Target, a flavin reductase from the Terrabacteria group (possibly one domain of the full protein): MGLFATGVTVLTAEAGAEMQGMTANAVMSLSLDPLLVCVSVNRRARMDAFLARAGGYALNILSEDQQALSQFFAGVWPHPSPPEYRLEPWVGGPRLVGCVAAVGCRVDRVLDGGDHRLFLGRVLAVHRMDGPLNPLLFFGGRYHRLREPVREPQDPLEAWNPEDVRIFYET

Starting binder, a nanobody: EVQLVESGGGLVQTGDSLRLSCAASGSIFDVYPMAWFRQAPGKQRELVARVWSADYTDYADFAKVRFTISRDTAKQTVYLQMSSLRPEDTAVYYCAVFRLGKEYWGQGTQVTVSS

In silico complex, binder last:
């Protein structure tokens, strides 16, 4: 699965007097009607039981300059001091400032997935950063930046017009 | 490490005003959400008011009209201005700072509102 490039999120949630964050890239857009997303959480992670109590969550889609937050909330941050981050009140869970986007949800259903559980989220709000969108990517066990869009050559058959074909047969 | 020290509690009469202060130590004062909670005897601790970075605030329903949270970054202090106090506001008031995965709490300050 390391050859399947993904974005990176920090999953955030709030329950009572507690807030939690966890790095996640096992995220899926599930449905457009109703609007659903899904995140896969290891049963051993603190976030698993916490989401059941919270009843909601936010998916904070990280920008390319937020690699430190991804490492920290994944538990692989190599420094003694935590990286600095700012939080704002938001739907489903607190929103991390500086993210490309955030998807705020209430938990719709929780499904078994072996050593993980799937938390289906009913989307209640979406926030998008103003200006250029530069997401953090993960591929081959490494972090990457988004490159320039690929320019696809035009399909030669798309240049054909039914009227052009008619000309050949009519003559 | 973050340390929080509340002050300003005391005995007041119904209708009085009172200002609670929470002095914070540590480099994260104005970065993370800070809040006031209260706990009356035999009851669970409940949110009163919270201030986030960038001046966002939220309040419990009972506090929306009568209480105001504010922050003085220069003094590293968060305040709770309480007005029109009622006996049901009697509680220990706690200051807190929230990080994802960790909370810091003060020792609490007693507020008692007499009839």
């Amino acid at each position: 699965m390391g050859l399947f490039a993904t974005g990176v999120t920090v999953l955030t949630a709030e329950a009572g007097a507690e807030m939690q964050g966890m790095t996640a890239n096992a995220v899926m857009s599930l449905s457009l009607d109703p609007l659903l997303v899904c995140v896969s959480v290891n049963r051993r992670a603190r976030m698993d039981a916490f989401l059941a109590r919270a009843g909601g969550y936010a998916l904070n889609i990280l920008s390319e300059d937020q690699q430190a937050l991804s490492q920290f909330f994944a538990g692989v941050w190599p420094h003694p001091s935590p990286p600095e981050y700012r939080l704002e009140p938001w739907v489903g869970g607190p929103r991390l400032v500086g993210c490309v986007a955030a998807v705020g949800c209430r938990v719709d259903r929780v499904l078994d997935g072996g050593d993980h559980r799937l938390f289906l989220g009913r989307v209640l709000a979406v926030h998008r950063m103003d200006g250029p969108l530069n997401p953090l990517l993960f591929f081959g066990g490494r972090y990457h930046r988004l490159r320039e869009p690929v320019r696809e050559p035009q399909d030669p058959l798309e240049a054909w017009n039914p009227e052009d074909v008619r000309i050949f047969y009519e003559t | 490490e973050v340390q929080l020290v509340e002050s300003g509690g005391g005995l007041v009469q119904t209708g009085d005003s009172l200002r609670l202060s929470c002095a914070a130590s540590g480099s994260i004062f104005d970065v993370y959400p800070m809040a006031w909670f209260r706990q009356a005897p035999g009851k669970q601790r409940e949110l009163v008011a919270r201030v986030w970075s960038a001046d966002y605030t939220d309040y419990a329903d009972f506090a929306k009209v009568r209480f105001t949270i504010s922050r003085d970054t220069a003094k590293q202090t968060v305040y709770l201005q309480m007005s029109s106090l009622r006996p049901e506001d009697t509680a220990v008031y706690y200051c807190a700072v929230f990080r994802l995965g960790k909370e810091y709490w003060g020792q609490g300050t007693q507020v008692t509102v007499s009839s």

Residues are numbered sequentially along each chain as shown. The site on the target combines strand residues (Thr12, Glu14, Glu18 to Gly21), the helix residues Arg46 and Phe73, and loop residues, chiefly Ala17 and the stretch from Glu84 to Pro89, with Pro94 and Leu96 nearby. It is a largely nonpolar surface with acidic residues around it.

The starting binder meets it with all three CDR loops. In CDR3, Leu100 touches the target's Thr12, Met19, Gln20, Gly21, Phe73, Tyr85 and Leu87. In CDR2, Trp52 covers the target's Met19, Leu87, Glu88, Pro89 and Pro94, while Arg50 forms a salt bridge with the target's Glu14. CDR1 lies along the target's Tyr85, Arg86 and Leu87.

All structures here, and every gain, loss or unchanged result, are computed estimates, not measurements. Each round tests one or more mutations against the reference, meaning the best design so far. At first, that is the starting binder.

## Round 1: Val31→His + Leu100→Tyr

Val31, in CDR1, rests on the target's Arg86. Leu100, in CDR3, touches seven target residues, and its backbone hydrogen-bonds to the target's Tyr85. The round makes one nonpolar side chain a polar ring and the other a larger aromatic with a hydroxyl.

Where Val31→His + Leu100→Tyr is made, this binder's predicted affinity slips a long way. The reference stays as it was. The model offers no dependable placement for the variant, so its new contacts cannot be described. Both mutations add polarity where the binder was nonpolar, which may contribute, but the pair cannot show which one matters more.

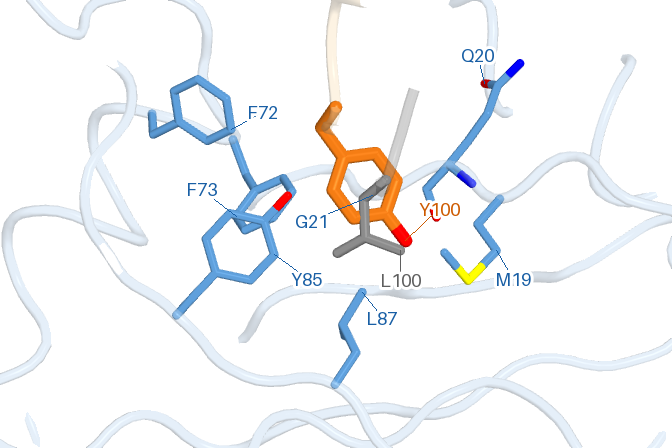
Leu100→Tyr in close-up, with the old side chain gray, the new one orange and the target's residues, including Met19, Phe73, Tyr85 and Leu87, in blue. Only one of the repeated predictions is pictured each time, with dashes for its possible hydrogen bonds; the description keeps to bonds found in a majority of the models.

## Round 2: Ser53→Arg

Ser53, in CDR2, sits against the target's Arg86, and its side chain hydrogen-bonds to the backbone of the target's Leu87. Arginine is much longer and positively charged.

Probably, Ser53→Arg leaves the binder holding the target far less tightly, by the model's estimate. The reference is unchanged. No reliable pose emerges, so the fate of the Leu87 hydrogen bond is unknown. A likely reason is that the new charge falls close to the target's own positive Arg86.

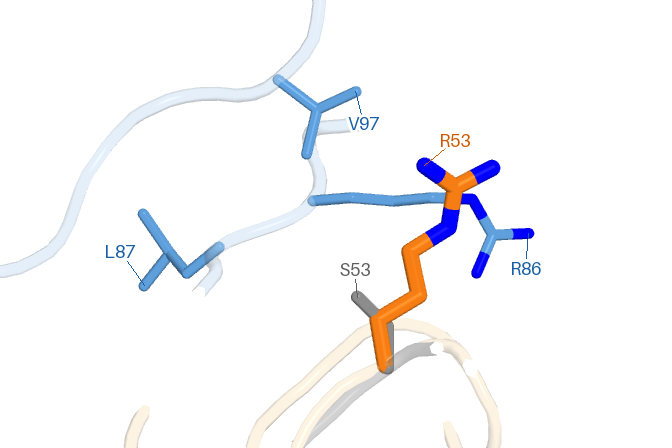
Ser53→Arg, laid onto the earlier design's pose, near the target's Arg86, Leu87 and Val97.

## Round 3: Leu100→Phe

This mutation takes Leu100 alone, replacing its branched side chain with a larger, flat aromatic one. The old residue's contacts are the broad set listed in Round 1.

When Leu100→Phe is applied, contact with the target is predicted to weaken severely. The reference keeps its leucine. The model cannot settle on a trustworthy arrangement. Phenylalanine is also nonpolar, so the likelier problem is its size and shape in a spot already touching so many target residues.

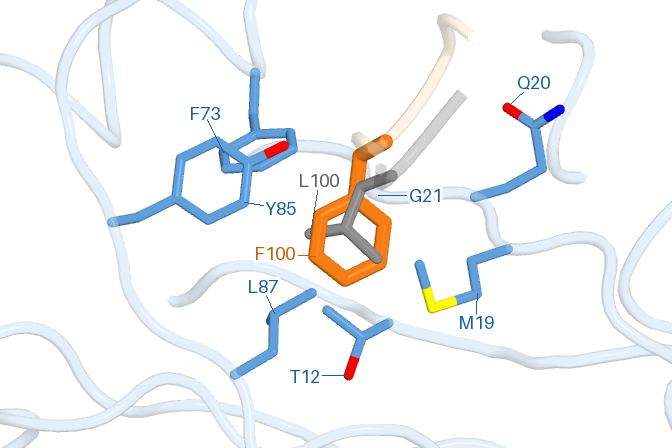
Leu100→Phe in close-up, with the target's Thr12, Met19, Gln20, Gly21, Phe73, Tyr85 and Leu87.

## Round 4: Trp52→Tyr

Trp52, in CDR2, spreads over the target's Met19, Leu87, Glu88, Pro89 and Pro94. Tyrosine is also aromatic, but smaller, and it carries a hydroxyl.

Relative to the reference, Trp52→Tyr is predicted to bind much worse, and Trp52 stays. The variant's pose is too uncertain to read contacts from. The smaller ring probably cannot cover as much of this nonpolar patch.

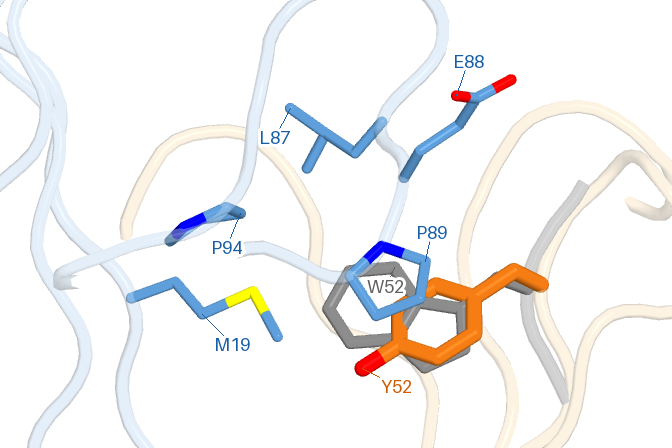
Trp52→Tyr, laid onto the earlier design's pose, beside the target's Met19, Leu87, Glu88, Pro89 and Pro94.

## Round 5: Leu100→Met

Leu100 is again changed alone, now to methionine, which is nonpolar and close to leucine in volume but longer, unbranched and more flexible.

In the presence of Leu100→Met, predicted binding to the target appears greatly diminished, so the reference does not move. Once more the modelled complex is too unsure to supply new contacts. Being nonpolar seems not to be enough here; leucine's compact, branched shape probably matters too.

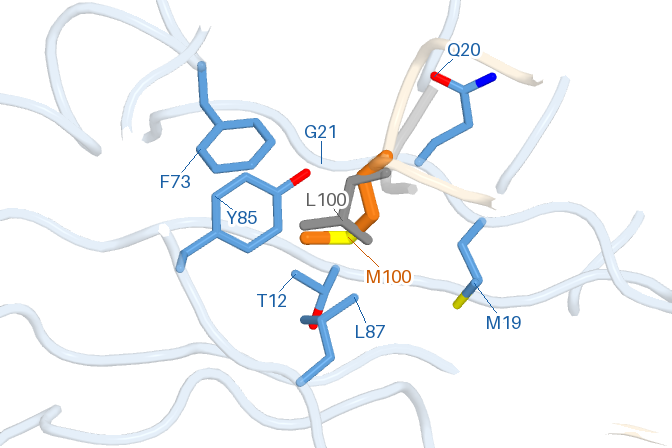
Leu100→Met in close-up, with target residues including Met19, Phe73, Tyr85 and Leu87.

## Round 6: Arg50→His

Arg50, in CDR2, forms a salt bridge with the target's Glu14. Histidine is shorter and, near neutral pH, mostly uncharged.

Where Arg50→His is made, this binder's affinity is predicted to fall sharply. Arg50 remains in the reference. The variant has no pose firm enough to interpret. The probable cause is a weakened or missing partner for the target's negative Glu14.

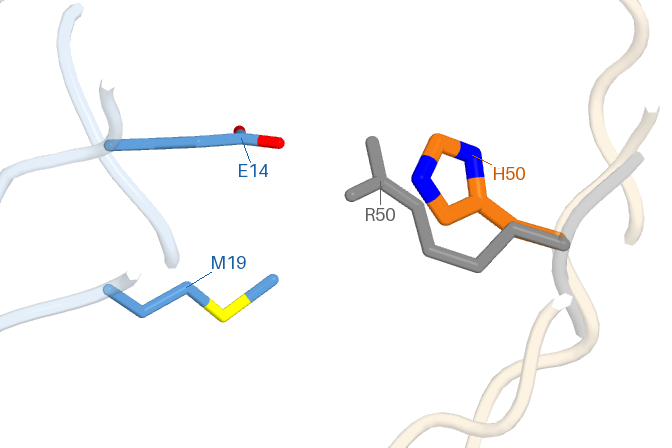
Arg50→His, laid onto the earlier design's pose, near the target's Glu14 and Met19.

## Round 7: Tyr56→His + Glu103→Val

Tyr56, in CDR2, lies against the target's Glu88 and Pro89. Glu103, in CDR3, touches the target's Glu18 even though both are negative. Valine would remove that like-charge pairing, while histidine would replace Tyr56 with a smaller, more polar ring.

Probably, Tyr56→His + Glu103→Val leaves the binder gripping the target far less tightly, the model suggests, and neither mutation is kept. The contacts of the variant cannot be read with confidence. They therefore do not explain the loss, and the pair does not reveal whether one mutation masks a benefit from the other.

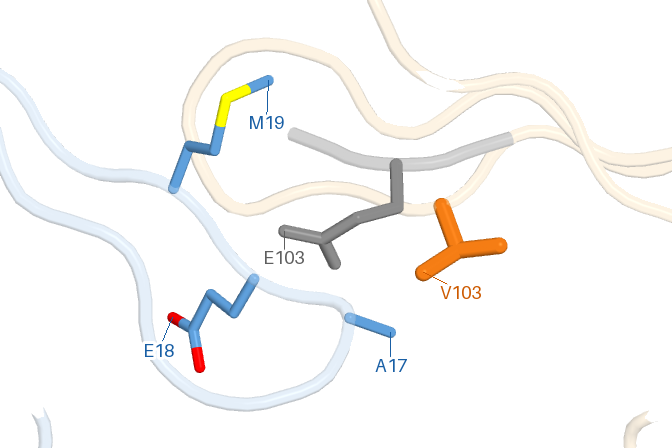
Glu103→Val in close-up, with the target's Ala17, Glu18 and Met19.

## Round 8: Gly101→Ser + Lys102→Tyr

Both positions are in CDR3. Gly101 shares a backbone-to-backbone hydrogen bond with the target's Met19. Lys102 makes no lasting contact with the target.

When Gly101→Ser + Lys102→Tyr is applied, contact with the target should weaken, though the predicted drop is less severe than those before it. The reference stays put. This time the contacts are visible. Ser101 keeps the Met19 bond and adds a side-chain hydrogen bond to the backbone of the target's Gly21. Tyr102 reaches the target's Phe72, and Leu100 gains the target's Leu96, while the framework residue Trp105 loses the target's Ala17. On balance these contacts do not explain the decline, and the two mutations cannot be separated.

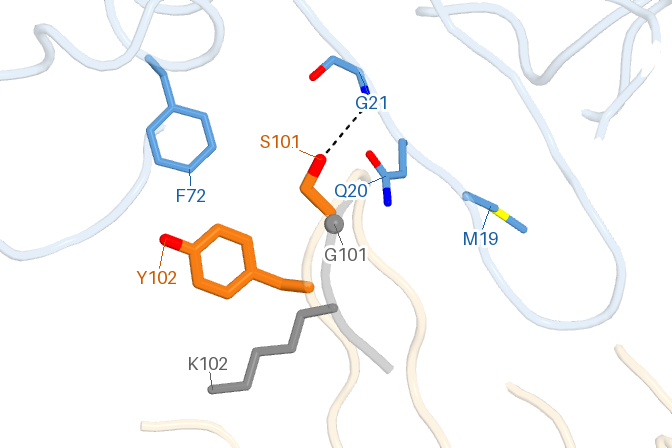
Gly101→Ser and Lys102→Tyr in close-up, with the target's Met19, Gln20, Gly21 and Phe72.

## Round 9: Pro33→Lys

Pro33, in CDR1, rests against the target's Leu87. Lysine replaces this compact nonpolar residue with a long, positively charged one.

Relative to the reference, Pro33→Lys is predicted to bind much worse, so the proline stays. The model finds no convincing position for the variant. A charged side chain is a poor match for nonpolar Leu87, which is the likeliest reason.

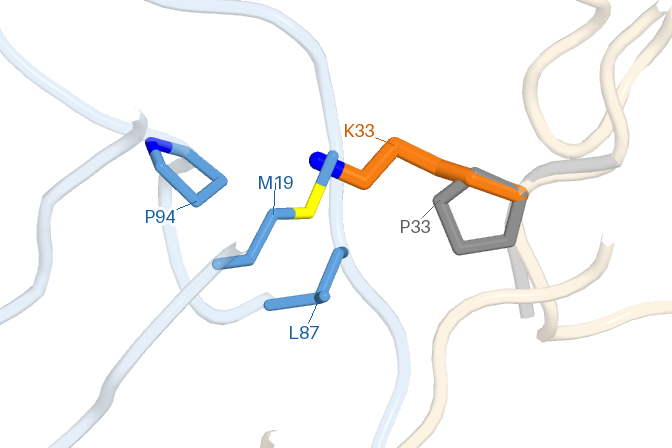
Pro33→Lys, laid onto the earlier design's pose, near the target's Met19, Leu87 and Pro94.

## Round 10: Asp30→Ser + Leu100→Ile

Asp30, in CDR1, uses its backbone to hydrogen-bond to the target's Arg86. Leu100 is the broad CDR3 contact seen before; isoleucine has the same atoms, branched differently.

In the presence of Asp30→Ser + Leu100→Ile, predicted binding to the target appears diminished, by a plain rather than a large margin. Neither mutation is carried forward. Ser30 no longer holds the target steadily. Ile100 keeps its backbone bond to Tyr85 and its contacts with the target's Met19, Gln20, Phe73, Tyr85 and Leu87, but loses Thr12 and Gly21. The lost contacts at both positions fit the decline, without dividing the blame.

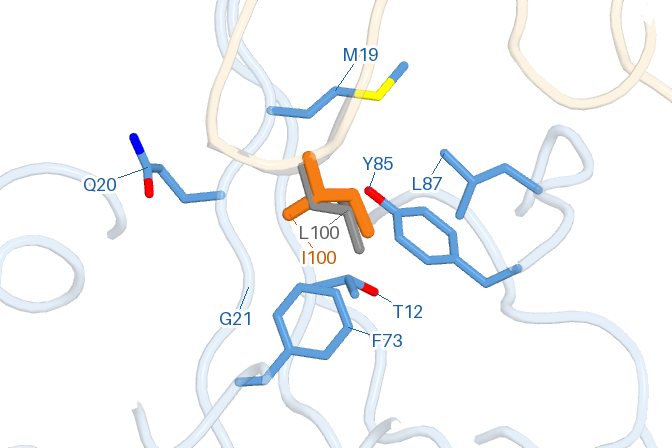
Leu100→Ile in close-up, with the target's Thr12, Met19, Gln20, Gly21, Phe73, Tyr85 and Leu87.

## Round 11: Tyr32→His + Glu103→Tyr

Tyr32, in CDR1, sits against the target's Tyr85. Glu103 is the CDR3 residue beside the target's Glu18. The round swaps one aromatic for a smaller, more polar ring and turns the acid into a large aromatic.

Where Tyr32→His + Glu103→Tyr is made, this binder's affinity slips heavily, according to the prediction. The reference remains the starting binder. With no settled pose, the contacts give no explanation, and the two effects stay entangled.

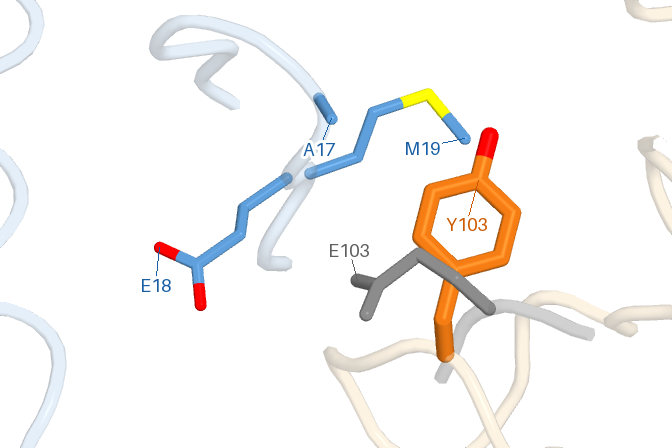
Glu103→Tyr in close-up, with the target's Ala17, Glu18 and Met19.

## Round 12: Arg50→Lys

Arg50 returns, with its salt bridge to the target's Glu14. Lysine keeps the positive charge but ends in a smaller charged group.

Probably, Arg50→Lys leaves the binder holding the target far less tightly, again as a computed estimate, and arginine stays. Lys50 still forms the salt bridge with Glu14. Pro33 gains the target's Met19, but Glu103 loses Glu18 and Trp105 loses Ala17. Charge alone therefore seems insufficient; arginine's larger charged group may suit the site better.

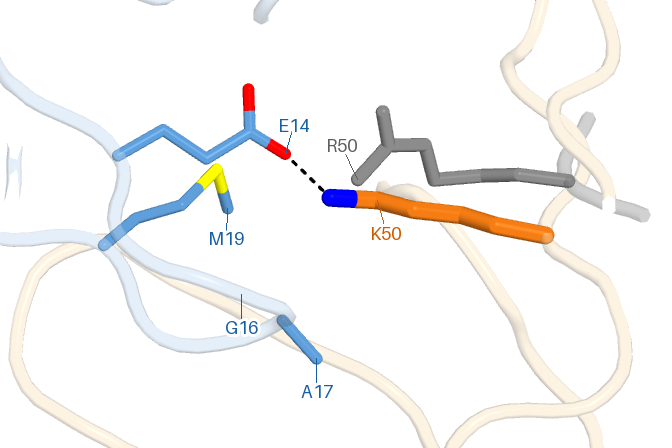
Arg50→Lys in close-up, with the target's Glu14, Gly16, Ala17 and Met19.

## Round 13: Gly101→Asn

Gly101, in CDR3, has only its backbone bond to the target's Met19. Asparagine adds a short, polar, uncharged side chain.

When Gly101→Asn is applied, contact with the target should strengthen. The predicted gain is plain, and Asn101 joins the reference. It keeps the Met19 bond, and its side chain hydrogen-bonds to the backbone of the target's Gly21. That added bond is the likeliest reason, with some doubt: Ser101 made the same one in Round 8, in a pair that declined.

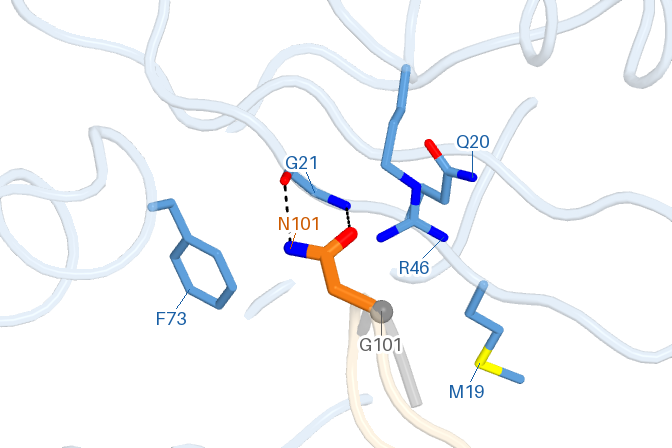
Gly101→Asn in close-up, with the target's Met19, Gln20, Gly21, Arg46 and Phe73.

## Round 14: Tyr32→Ala + Tyr56→Ala

The reference now carries Asn101. Tyr32 touches the target's Tyr85, and Tyr56 touches the target's Glu88 and Pro89. Both large aromatics become small alanines.

Relative to the reference, Tyr32→Ala + Tyr56→Ala is predicted to bind better, again by a plain margin, and both alanines are carried forward. Ala32 has no lasting contact, and Ala56 keeps only Pro89. Elsewhere, Arg99 in CDR3 now rests on the target's Tyr85, and its side chain hydrogen-bonds to that residue's backbone. The smaller side chains may leave room for this, but the pair does not show which alanine helps.

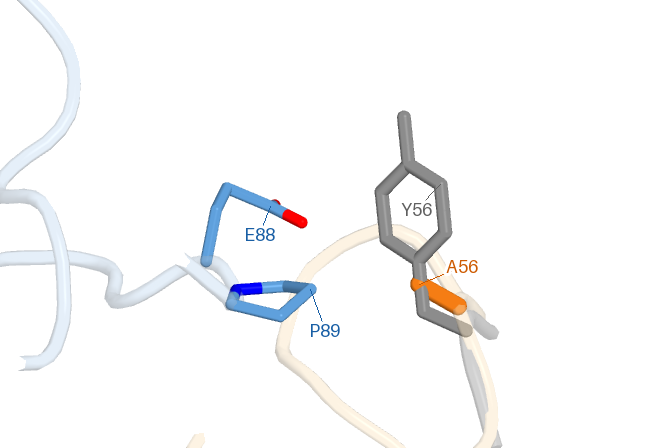
Tyr56→Ala in close-up, with the target's Glu88 and Pro89.

## Round 15: Ala54→Met

Ala54, in CDR2, uses its backbone to hydrogen-bond to the target's Glu88. Methionine brings a much longer nonpolar side chain.

In the presence of Ala54→Met, predicted binding to the target appears strongly diminished, and Ala54 stays. No dependable pose shows whether the Glu88 bond survives. The added bulk is the probable trouble.

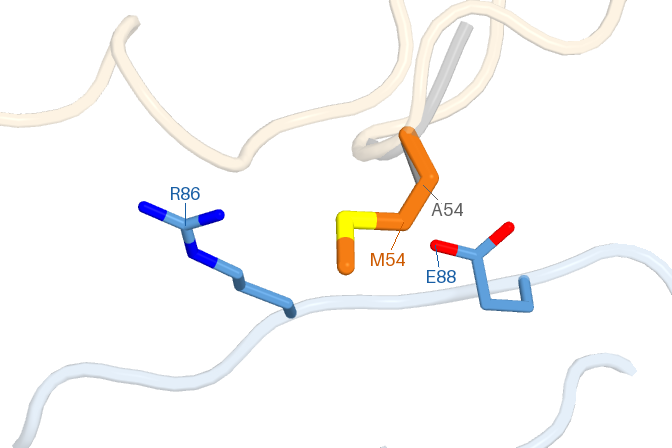
Ala54→Met, laid onto the earlier design's pose, near the target's Arg86 and Glu88.

## The best design and what the target wants

The overall best is the Round 14 design, which carries Tyr32→Ala, Tyr56→Ala and Gly101→Asn. It is predicted to bind far better than the starting binder.

Best binder: EVQLVESGGGLVQTGDSLRLSCAASGSIFDVAPMAWFRQAPGKQRELVARVWSADATDYADFAKVRFTISRDTAKQTVYLQMSSLRPEDTAVYYCAVFRLNKEYWGQGTQVTVSS

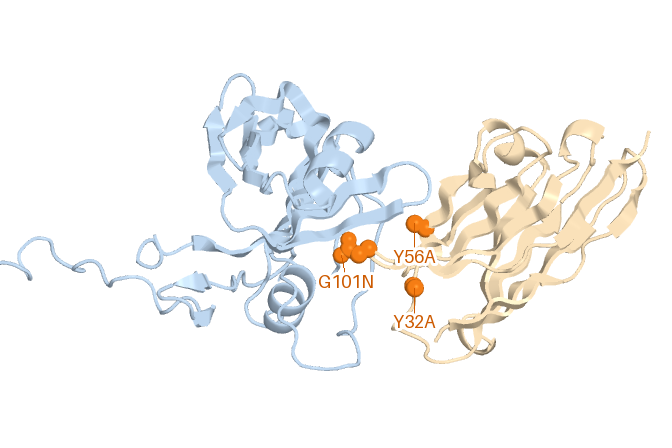
The whole final complex, with the target pale blue, the binder pale orange, and the side chains that differ from the start shown as orange spheres.

The predictions favor a compact, branched nonpolar side chain at binder position 100, set among the target's Met19, Phe73, Tyr85 and Leu87. Leucine is the favored choice: phenylalanine and methionine each fall far behind on their own, while tyrosine and isoleucine were tried only in pairs that also lost.

Position 52 favors the broad aromatic surface of tryptophan over the target's Leu87, Pro89 and Pro94. Position 50 favors arginine, facing the target's Glu14; neither histidine nor lysine is predicted to replace it well. At position 101, asparagine is favored, probably for its added bond to the target's Gly21.

Near the target's Arg86 to Glu88, the predictions favor small or compact residues: serine at 53, alanine at 54 and proline at 33. Long or positively charged replacements there are best avoided. Alanines at 32 and 56 are favored together, alongside Arg99's new hold on the target's Tyr85, though their separate shares are unknown.

Position 103 stays open. Its glutamate lies near the target's like-charged Glu18, yet valine and tyrosine were tried only alongside other mutations, so neither has been judged alone.